Scientist: The target is a ferrous iron transporter FeoA-like domain-containing protein: MELSKLQQGQEATIIGFDGLSNDVRKKLMVMGLLPNTPIKLIRFAPMGDPIQVEVRGVSIAVRANMAASILVEVK

The starting antibody Fv is: VH: EVQLVESGGGLVQPGGSLRLSCATSGYTFDDYAIHWMRQAPGKGLEWVAGILIDLEIESHNQRFMDRFTISVDKSTSTAYMQMNSLRAEDTAVYYCARGAFDLDNIDILYLDVWGQGTLVTVSS VL: DIQMTQSPSSLSASVGDRVTITCRASQDISSRLNWYQQKPGKAPKLLIYYASSLQSGVPSRFSGSGSGTDYTLTISSLQPEDFATYYCQQYYSLPWTFGQGTKVEIK

The two are predicted to dock like this:
Amino acid sequence: MELSKLQQGQEATIIGFDGLSNDVRKKLMVMGLLPNTPIKLIRFAPMGDPIQVEVRGVSIAVRANMAASILVEVK
Amino acid sequence: EVQLVESGGGLVQPGGSLRLSCATSGYTFDDYAIHWMRQAPGKGLEWVAGILIDLEIESHNQRFMDRFTISVDKSTSTAYMQMNSLRAEDTAVYYCARGAFDLDNIDILYLDVWGQGTLVTVSS
Amino acid sequence: DIQMTQSPSSLSASVGDRVTITCRASQDISSRLNWYQQKPGKAPKLLIYYASSLQSGVPSRFSGSGSGTDYTLTISSLQPEDFATYYCQQYYSLPWTFGQGTKVEIK
Repeated sequence: MELSKLQQGQEATIIGFDGLSNDVRKKLMVMGLLPNTPIKLIRFAPMGDPIQVEVRGVSIAVRANMAASILVEVK
Repeated sequence: EVQLVESGGGLVQPGGSLRLSCATSGYTFDDYAIHWMRQAPGKGLEWVAGILIDLEIESHNQRFMDRFTISVDKSTSTAYMQMNSLRAEDTAVYYCARGAFDLDNIDILYLDVWGQGTLVTVSS
Repeated sequence: DIQMTQSPSSLSASVGDRVTITCRASQDISSRLNWYQQKPGKAPKLLIYYASSLQSGVPSRFSGSGSGTDYTLTISSLQPEDFATYYCQQYYSLPWTFGQGTKVEIK
């Protein structure tokens, strides 16, 4: 499912990316969004964009349209 | 010539706010990241936050994320850091730096050009 | 957080000396390590990236080596302009962390 569809406080694992060029995928990885990495949705900004997530104890803010291209698996 | 120039530092009372600017020139702003570091007087360097410009992905050191936010204006090639609820321990020189990375080898990541720094003094 | 410990914290050396600075990570960082030079009142300057790659414009007397948890910056023949503080920095995981610095002073 898409990262953007998680609920506040929900935990998942990053499994990949959808519809992104190779360069964009690498840029996401550079900023800490790696496949097979646990991720938790913390909150949405007041306008619903960006989305704040936590990865290994680090806070990452991601634009909502980008979050729709990040695939996650909820256990 | 690649240049980064910080501004907006100064003297502020505890609990106050400041907005730092990082004006960039001489390169394509959207192709890189901008990272903020700080250095307390006589101390080492500390990473505060970073943003990958074109995708607007932000990564924050949890120690600061409640009080410090970052943003960019792509039309002026400028990055910002808003600092709120400042404390005496936030007294430091604040640097912005360009984050370079190699799309052919994502294991390569470094801060290749730094600004001169802007001093923030929080008097108690 | 990954802790970076530099040794020594300071050293005194003469022009022409071979200088070795070490950096130890609290866990394996797989060569995701950079070295920076900082002179008083100036911003840091990148010297070495990815443990051993020399940044463009940096003199060849600087070299980096190491793997795993242990990394070394070497200045083969110290010059007057090399008296500065040197920092290692890991980027294996966020938050990125720096060593406490090694001050190289004139003897």

How does it sit?

Colleague: Numbering each chain sequentially, VH CDR-H2 and CDR-H3 share a target helix carrying Lys26, Lys27, Val30 and Met31. VH Glu58 and His60 pair backbone to backbone with a target strand at Ala61 and Ser59, while VL reaches target Val58. All structures and outcomes here come from comparing computed models, not from measurement.

Scientist: VH Leu103, in CDR-H3, lies against target Asp23, Lys26 and Lys27. Does leucine 103 to valine reduce affinity?

Colleague: Yes, it reduces predicted affinity. Valine keeps the packing and backbone hydrogen bond with Lys26 but loses Asp23 and Lys27, probably giving up reach with nothing in return. VH Ser59 also loses its hydrogen bond to target Met31.

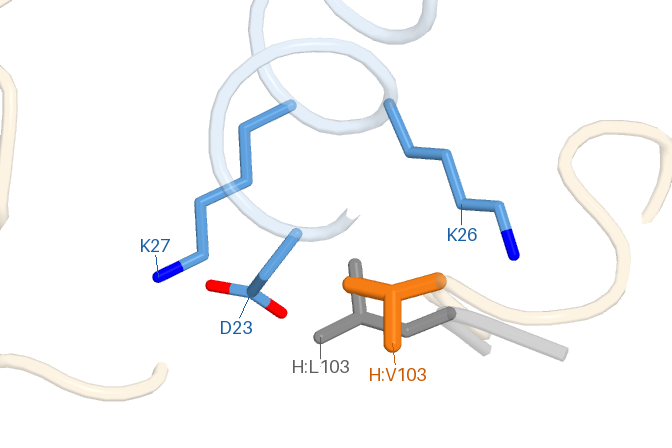
VH leucine 103 to valine, old side chain gray and new orange, with target Asp23, Lys26 and Lys27 in blue. Each close-up shows one of several predicted models, with close polar atoms joined by dashes; a bond that most other predictions lack is treated as absent in the text.

Scientist: VH Ile57, in CDR-H2, rests on target Leu28 and Met31. Does isoleucine 57 to histidine make association less stable?

Colleague: Yes, predicted association becomes far less stable. The variant has no reliable pose, so its contacts are unknown. A polar ring plausibly suits this hydrophobic patch poorly.

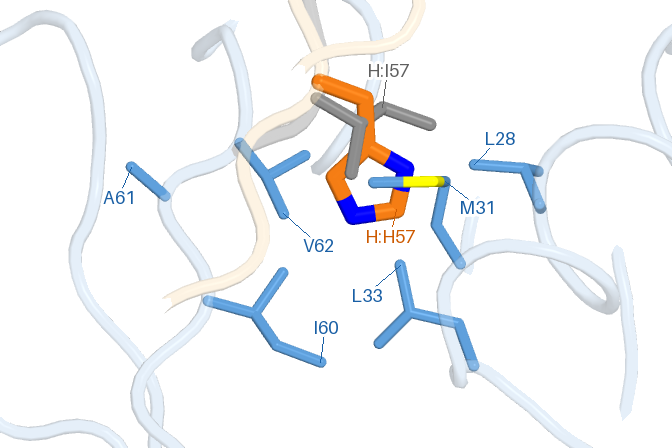
VH isoleucine 57 to histidine, overlaid on the earlier pose, near target Leu28, Met31 and Ile60.

Scientist: VL Leu94, in CDR-L3, contacts target Val58. Were the binder to carry leucine 94 to proline, how would it fare?

Colleague: Likely better, and this variant becomes the template for subsequent mutations. Proline still contacts Val58, though VH Ser59 and Gln62 lose some interactions. The contacts don't explain the gain; perhaps proline steadies the loop.

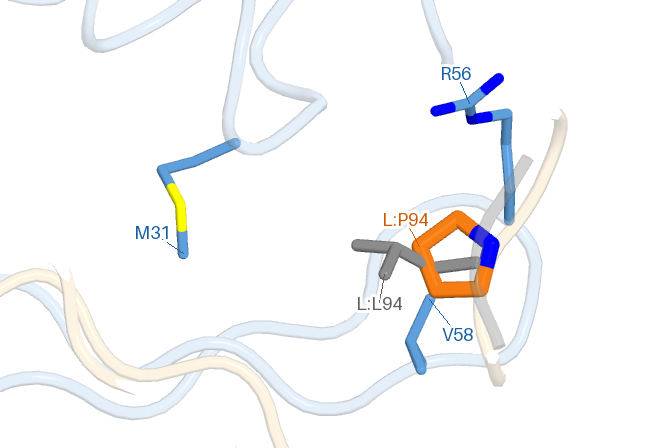
VL leucine 94 to proline, with target Met31, Arg56 and Val58.

Scientist: VH Ser59, in CDR-H2, now only grazes target Met31 and strand residues 58 to 60. Tell me what serine 59 to methionine does to affinity.

Colleague: It lowers predicted affinity. Methionine packs against target Met31 and Val58, but VH Phe101 loses target Lys27. The long side chain may disturb the fit elsewhere.

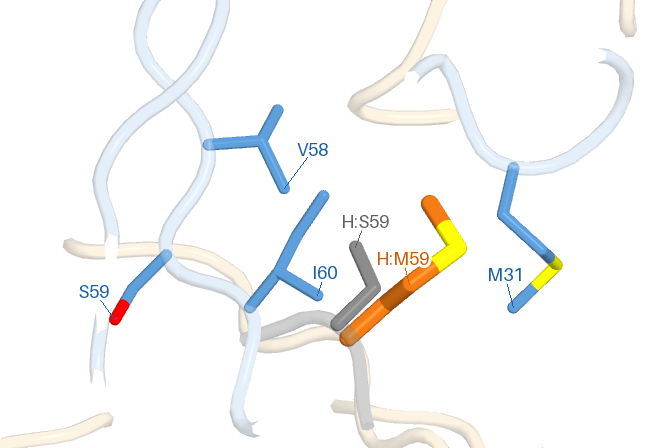
VH serine 59 to methionine, with target Met31, Val58, Ser59 and Ile60.

Scientist: At that same lightly touching VH position, is serine 59 to glycine an upgrade?

Colleague: No, a predicted downgrade. Glycine only brushes target Met31 and Ser59. VH Gln62 regains a hydrogen bond to target Glu54, but added flexibility between the strand-pairing residues may outweigh that.

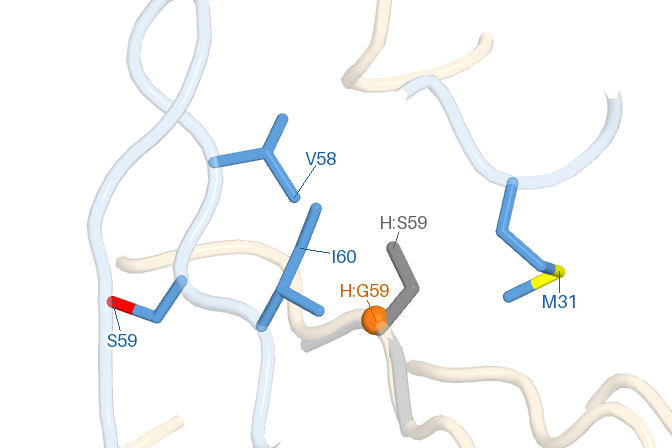
VH serine 59 to glycine, with target Met31, Val58, Ser59 and Ile60.

Scientist: VH Leu52, in CDR-H2, leans on target Lys27 and Met31. Does leucine 52 to proline reduce affinity?

Colleague: Yes, predicted affinity falls sharply, and no dependable pose emerges. Proline removes leucine's reach and a backbone hydrogen bond donor, so it may distort the loop as well as cost packing.

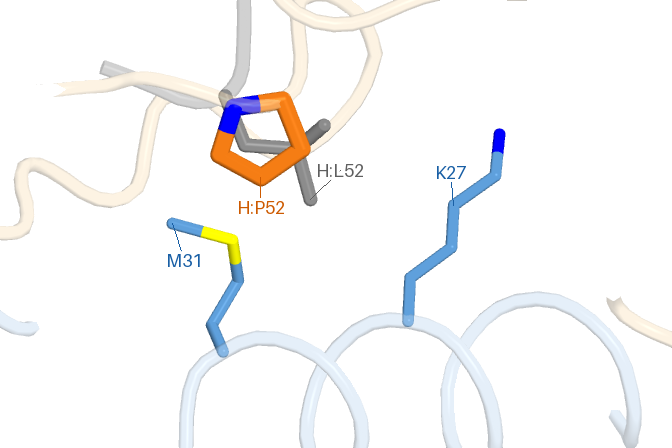
VH leucine 52 to proline, beside target Lys27 and Met31.

Scientist: Nearby, VH Leu55 touches target Val24, Lys27 and Met66. Does leucine 55 to alanine destabilize association?

Colleague: Yes, modelled association becomes much less stable. The variant can't be placed with confidence, but a lone methyl group is probably too small to cover this patch.

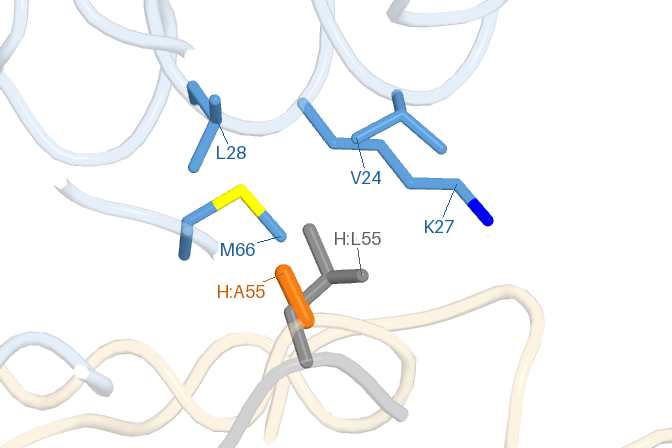
VH leucine 55 to alanine, with target Val24, Lys27, Leu28 and Met66.

Scientist: VL Tyr92, in CDR-L3, skims target Arg56. With tyrosine 92 to glutamate, how would the binder fare?

Colleague: Likely on par with the template, so tyrosine stays. Glutamate also just skims Arg56, apparently too loosely for the opposite charges to form a salt bridge.

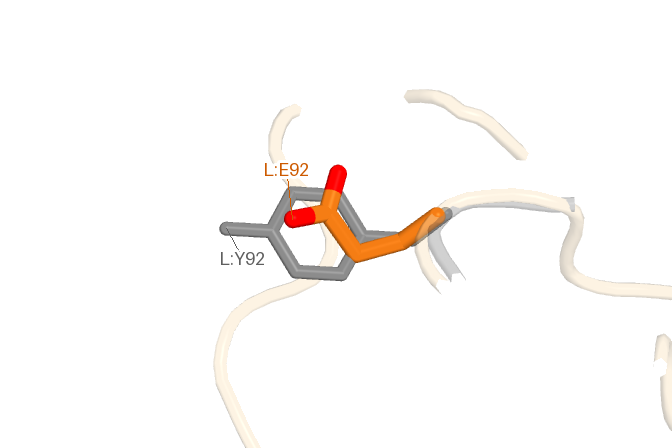
VL tyrosine 92 to glutamate, with no target residue close enough to draw.

Scientist: VH Asp104, in CDR-H3, has marginal contact with target Lys26. Tell me what aspartate 104 to tyrosine does to affinity.

Colleague: It lowers computed affinity. Tyrosine finds no lasting contact, and removing a negative charge near the lysine may sacrifice some electrostatic attraction.

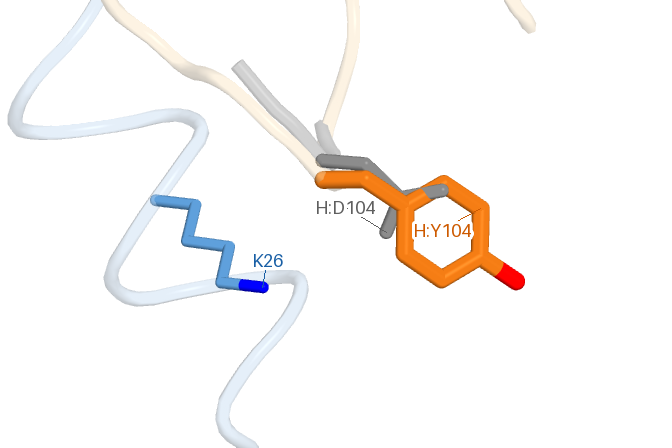
VH aspartate 104 to tyrosine, near target Lys26.

Scientist: Back at VH Leu103, which spans target Asp23, Lys26 and Lys27, is leucine 103 to tyrosine an upgrade?

Colleague: No, a modelled downgrade. Tyrosine holds none of those contacts, and VH Ile106 loses target Val30, amid mixed changes around CDR-H2. The ring is probably too bulky to settle against the helix.

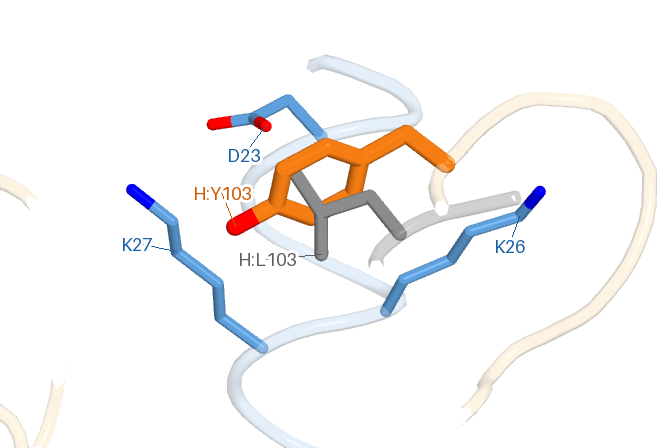
VH leucine 103 to tyrosine, with target Asp23, Lys26 and Lys27.

Scientist: VH Glu56, in CDR-H2, packs against target Arg63 and forms a salt bridge with it. Does glutamate 56 to glutamine reduce affinity?

Colleague: Yes, it reduces expected affinity. Glutamine retains the packing but loses the salt bridge. Since the two side chains are similarly shaped, charge seems to be what matters.

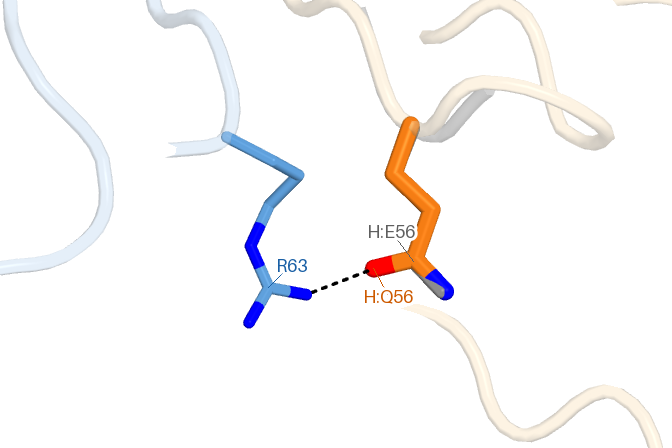
VH glutamate 56 to glutamine, beside target Arg63.

Scientist: VH Ala33, in CDR-H1, has no consistent target contact. Does alanine 33 to leucine make association less stable?

Colleague: No, predicted association becomes more stable, and the mutation joins the template. Leucine reaches target Met31, while VH framework Trp47 gains contact with target Val58. Burying more hydrophobic surface probably helps.

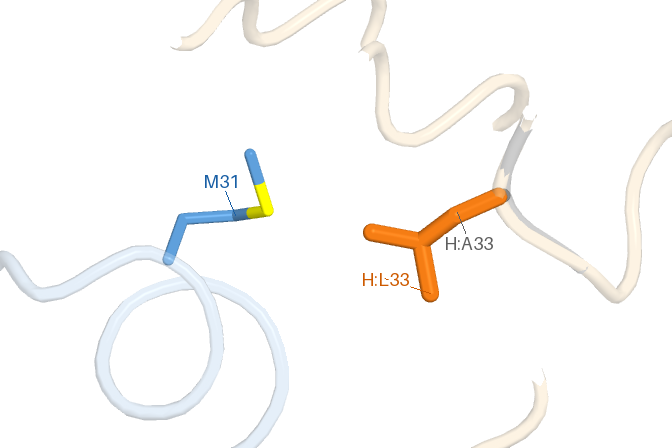
VH alanine 33 to leucine, near target Met31.

Scientist: VL Pro95, in CDR-L3, also lacks a steady contact. Were the binder to carry proline 95 to leucine, how would it fare?

Colleague: Likely far better, making this the new template. Leucine meets target Val58, and VL Pro94 gains target Arg56. That added packing seems to outweigh what VH loses: Leu33 on target Met31, Leu55 on target Val24, and Gln62's hydrogen bond to target Gly57.

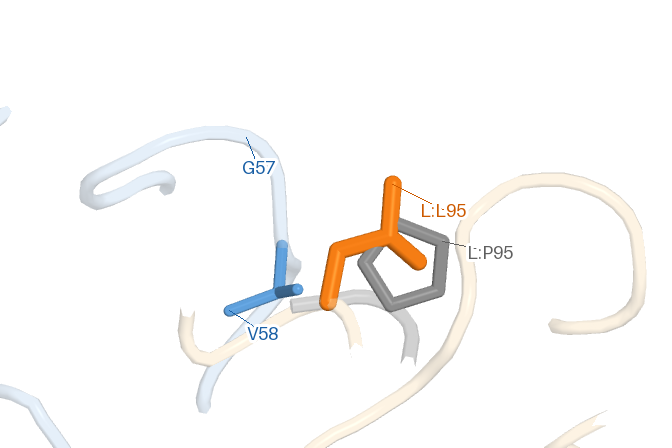
VL proline 95 to leucine, with target Gly57 and Val58.

Scientist: VH Leu55 now rests on target Lys27 and Met66. Tell me what leucine 55 to valine does to affinity.

Colleague: It leaves predicted affinity about unchanged, so leucine stays. Valine keeps only Met66, while VH Asp54 packs against target Lys27 and VH Leu33 regains target Met31. Valine apparently supplies enough hydrophobic bulk, whereas alanine, on an earlier template, did not.

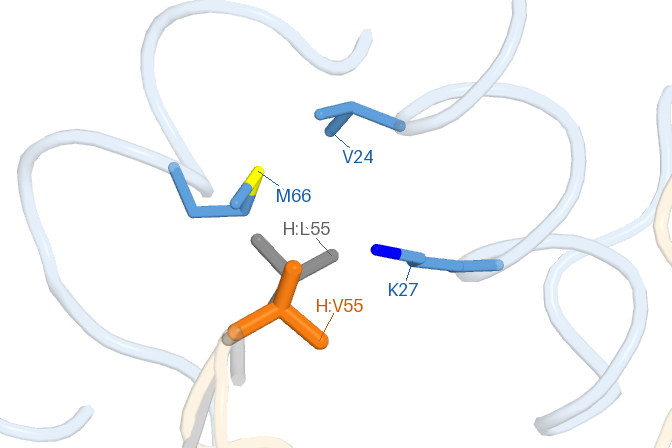
VH leucine 55 to valine, with target Val24, Lys27 and Met66.

Scientist: VH Ser59 still just grazes target Met31 and the strand. Is serine 59 to asparagine an upgrade?

Colleague: No, more of a predicted sidegrade, and serine remains. Asparagine hydrogen bonds to the target Met31 backbone and packs against target Met31, Val58 and Ile60. The cost of burying a polar amide may cancel those gains.

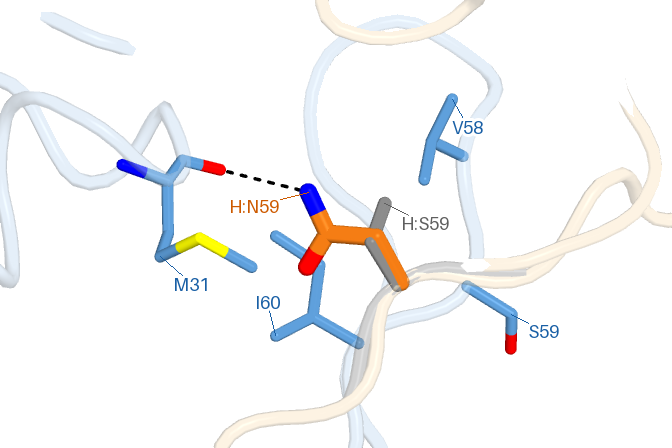
VH serine 59 to asparagine, with target Met31, Val58, Ser59 and Ile60.

Scientist: VH Leu109, in CDR-H3, sits against target Val30. Does leucine 109 to valine reduce affinity?

Colleague: No, modelled affinity stays about level, and the template is kept. Valine scarcely reaches Val30, but VH Phe101 and Ile106 also cover it, perhaps making this contact dispensable.

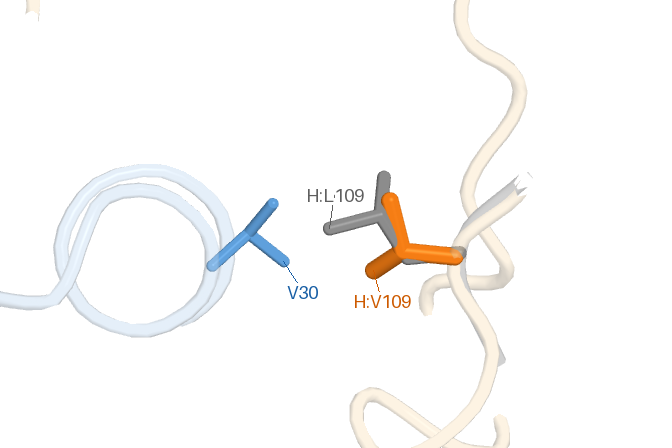
VH leucine 109 to valine, near target Val30.

Scientist: VH Leu103 still spans target Asp23, Lys26 and Lys27. Does leucine 103 to threonine make association less stable?

Colleague: No, predicted stability is about the same, so leucine is retained. Threonine packs against Lys26 and hydrogen bonds to Asp23. That bond may repay the lost contacts as similarly sized valine cannot, though their templates differ.

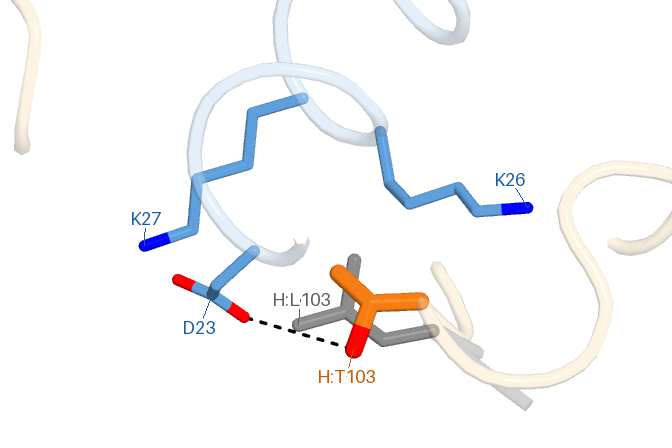
VH leucine 103 to threonine, with target Asp23, Lys26 and Lys27.

Scientist: Which design is best overall?

Colleague: The one combining VH alanine 33 to leucine, VL leucine 94 to proline and VL proline 95 to leucine. It is predicted to bind far better than the start, with a confidently modelled interface: VH: EVQLVESGGGLVQPGGSLRLSCATSGYTFDDYLIHWMRQAPGKGLEWVAGILIDLEIESHNQRFMDRFTISVDKSTSTAYMQMNSLRAEDTAVYYCARGAFDLDNIDILYLDVWGQGTLVTVSS VL: DIQMTQSPSSLSASVGDRVTITCRASQDISSRLNWYQQKPGKAPKLLIYYASSLQSGVPSRFSGSGSGTDYTLTISSLQPEDFATYYCQQYYSPLWTFGQGTKVEIK

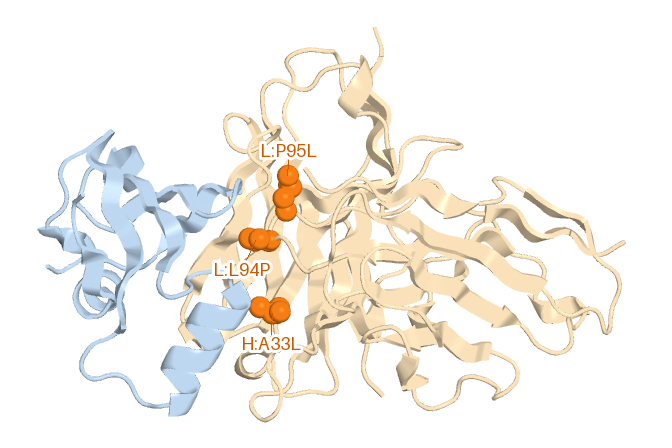
The final complex, target pale blue and binder pale orange, with side chains that differ from the start as orange spheres.

Scientist: What does this target want from a binder?

Colleague: The predictions favor aliphatic side chains at VH 52, 55 and 57 over target Lys27, Leu28, Met31 and Met66, beside the backbone pairing of VH 58 and 60. They favor acidic residues at VH 56, facing target Arg63, and VH 104, near target Lys26. The gains come from leucine at VH 33 and from VL Pro94 and especially Leu95 around target Val58.

VH 103 suits leucine or a hydrogen-bonding threonine, VH 59 suits serine or asparagine, and VH 55 and 109 tolerate valine. In VH, the predictions disfavor methionine or glycine at 59, valine or tyrosine at 103, removing either acid and, most strongly, proline at 52, alanine at 55 or histidine at 57.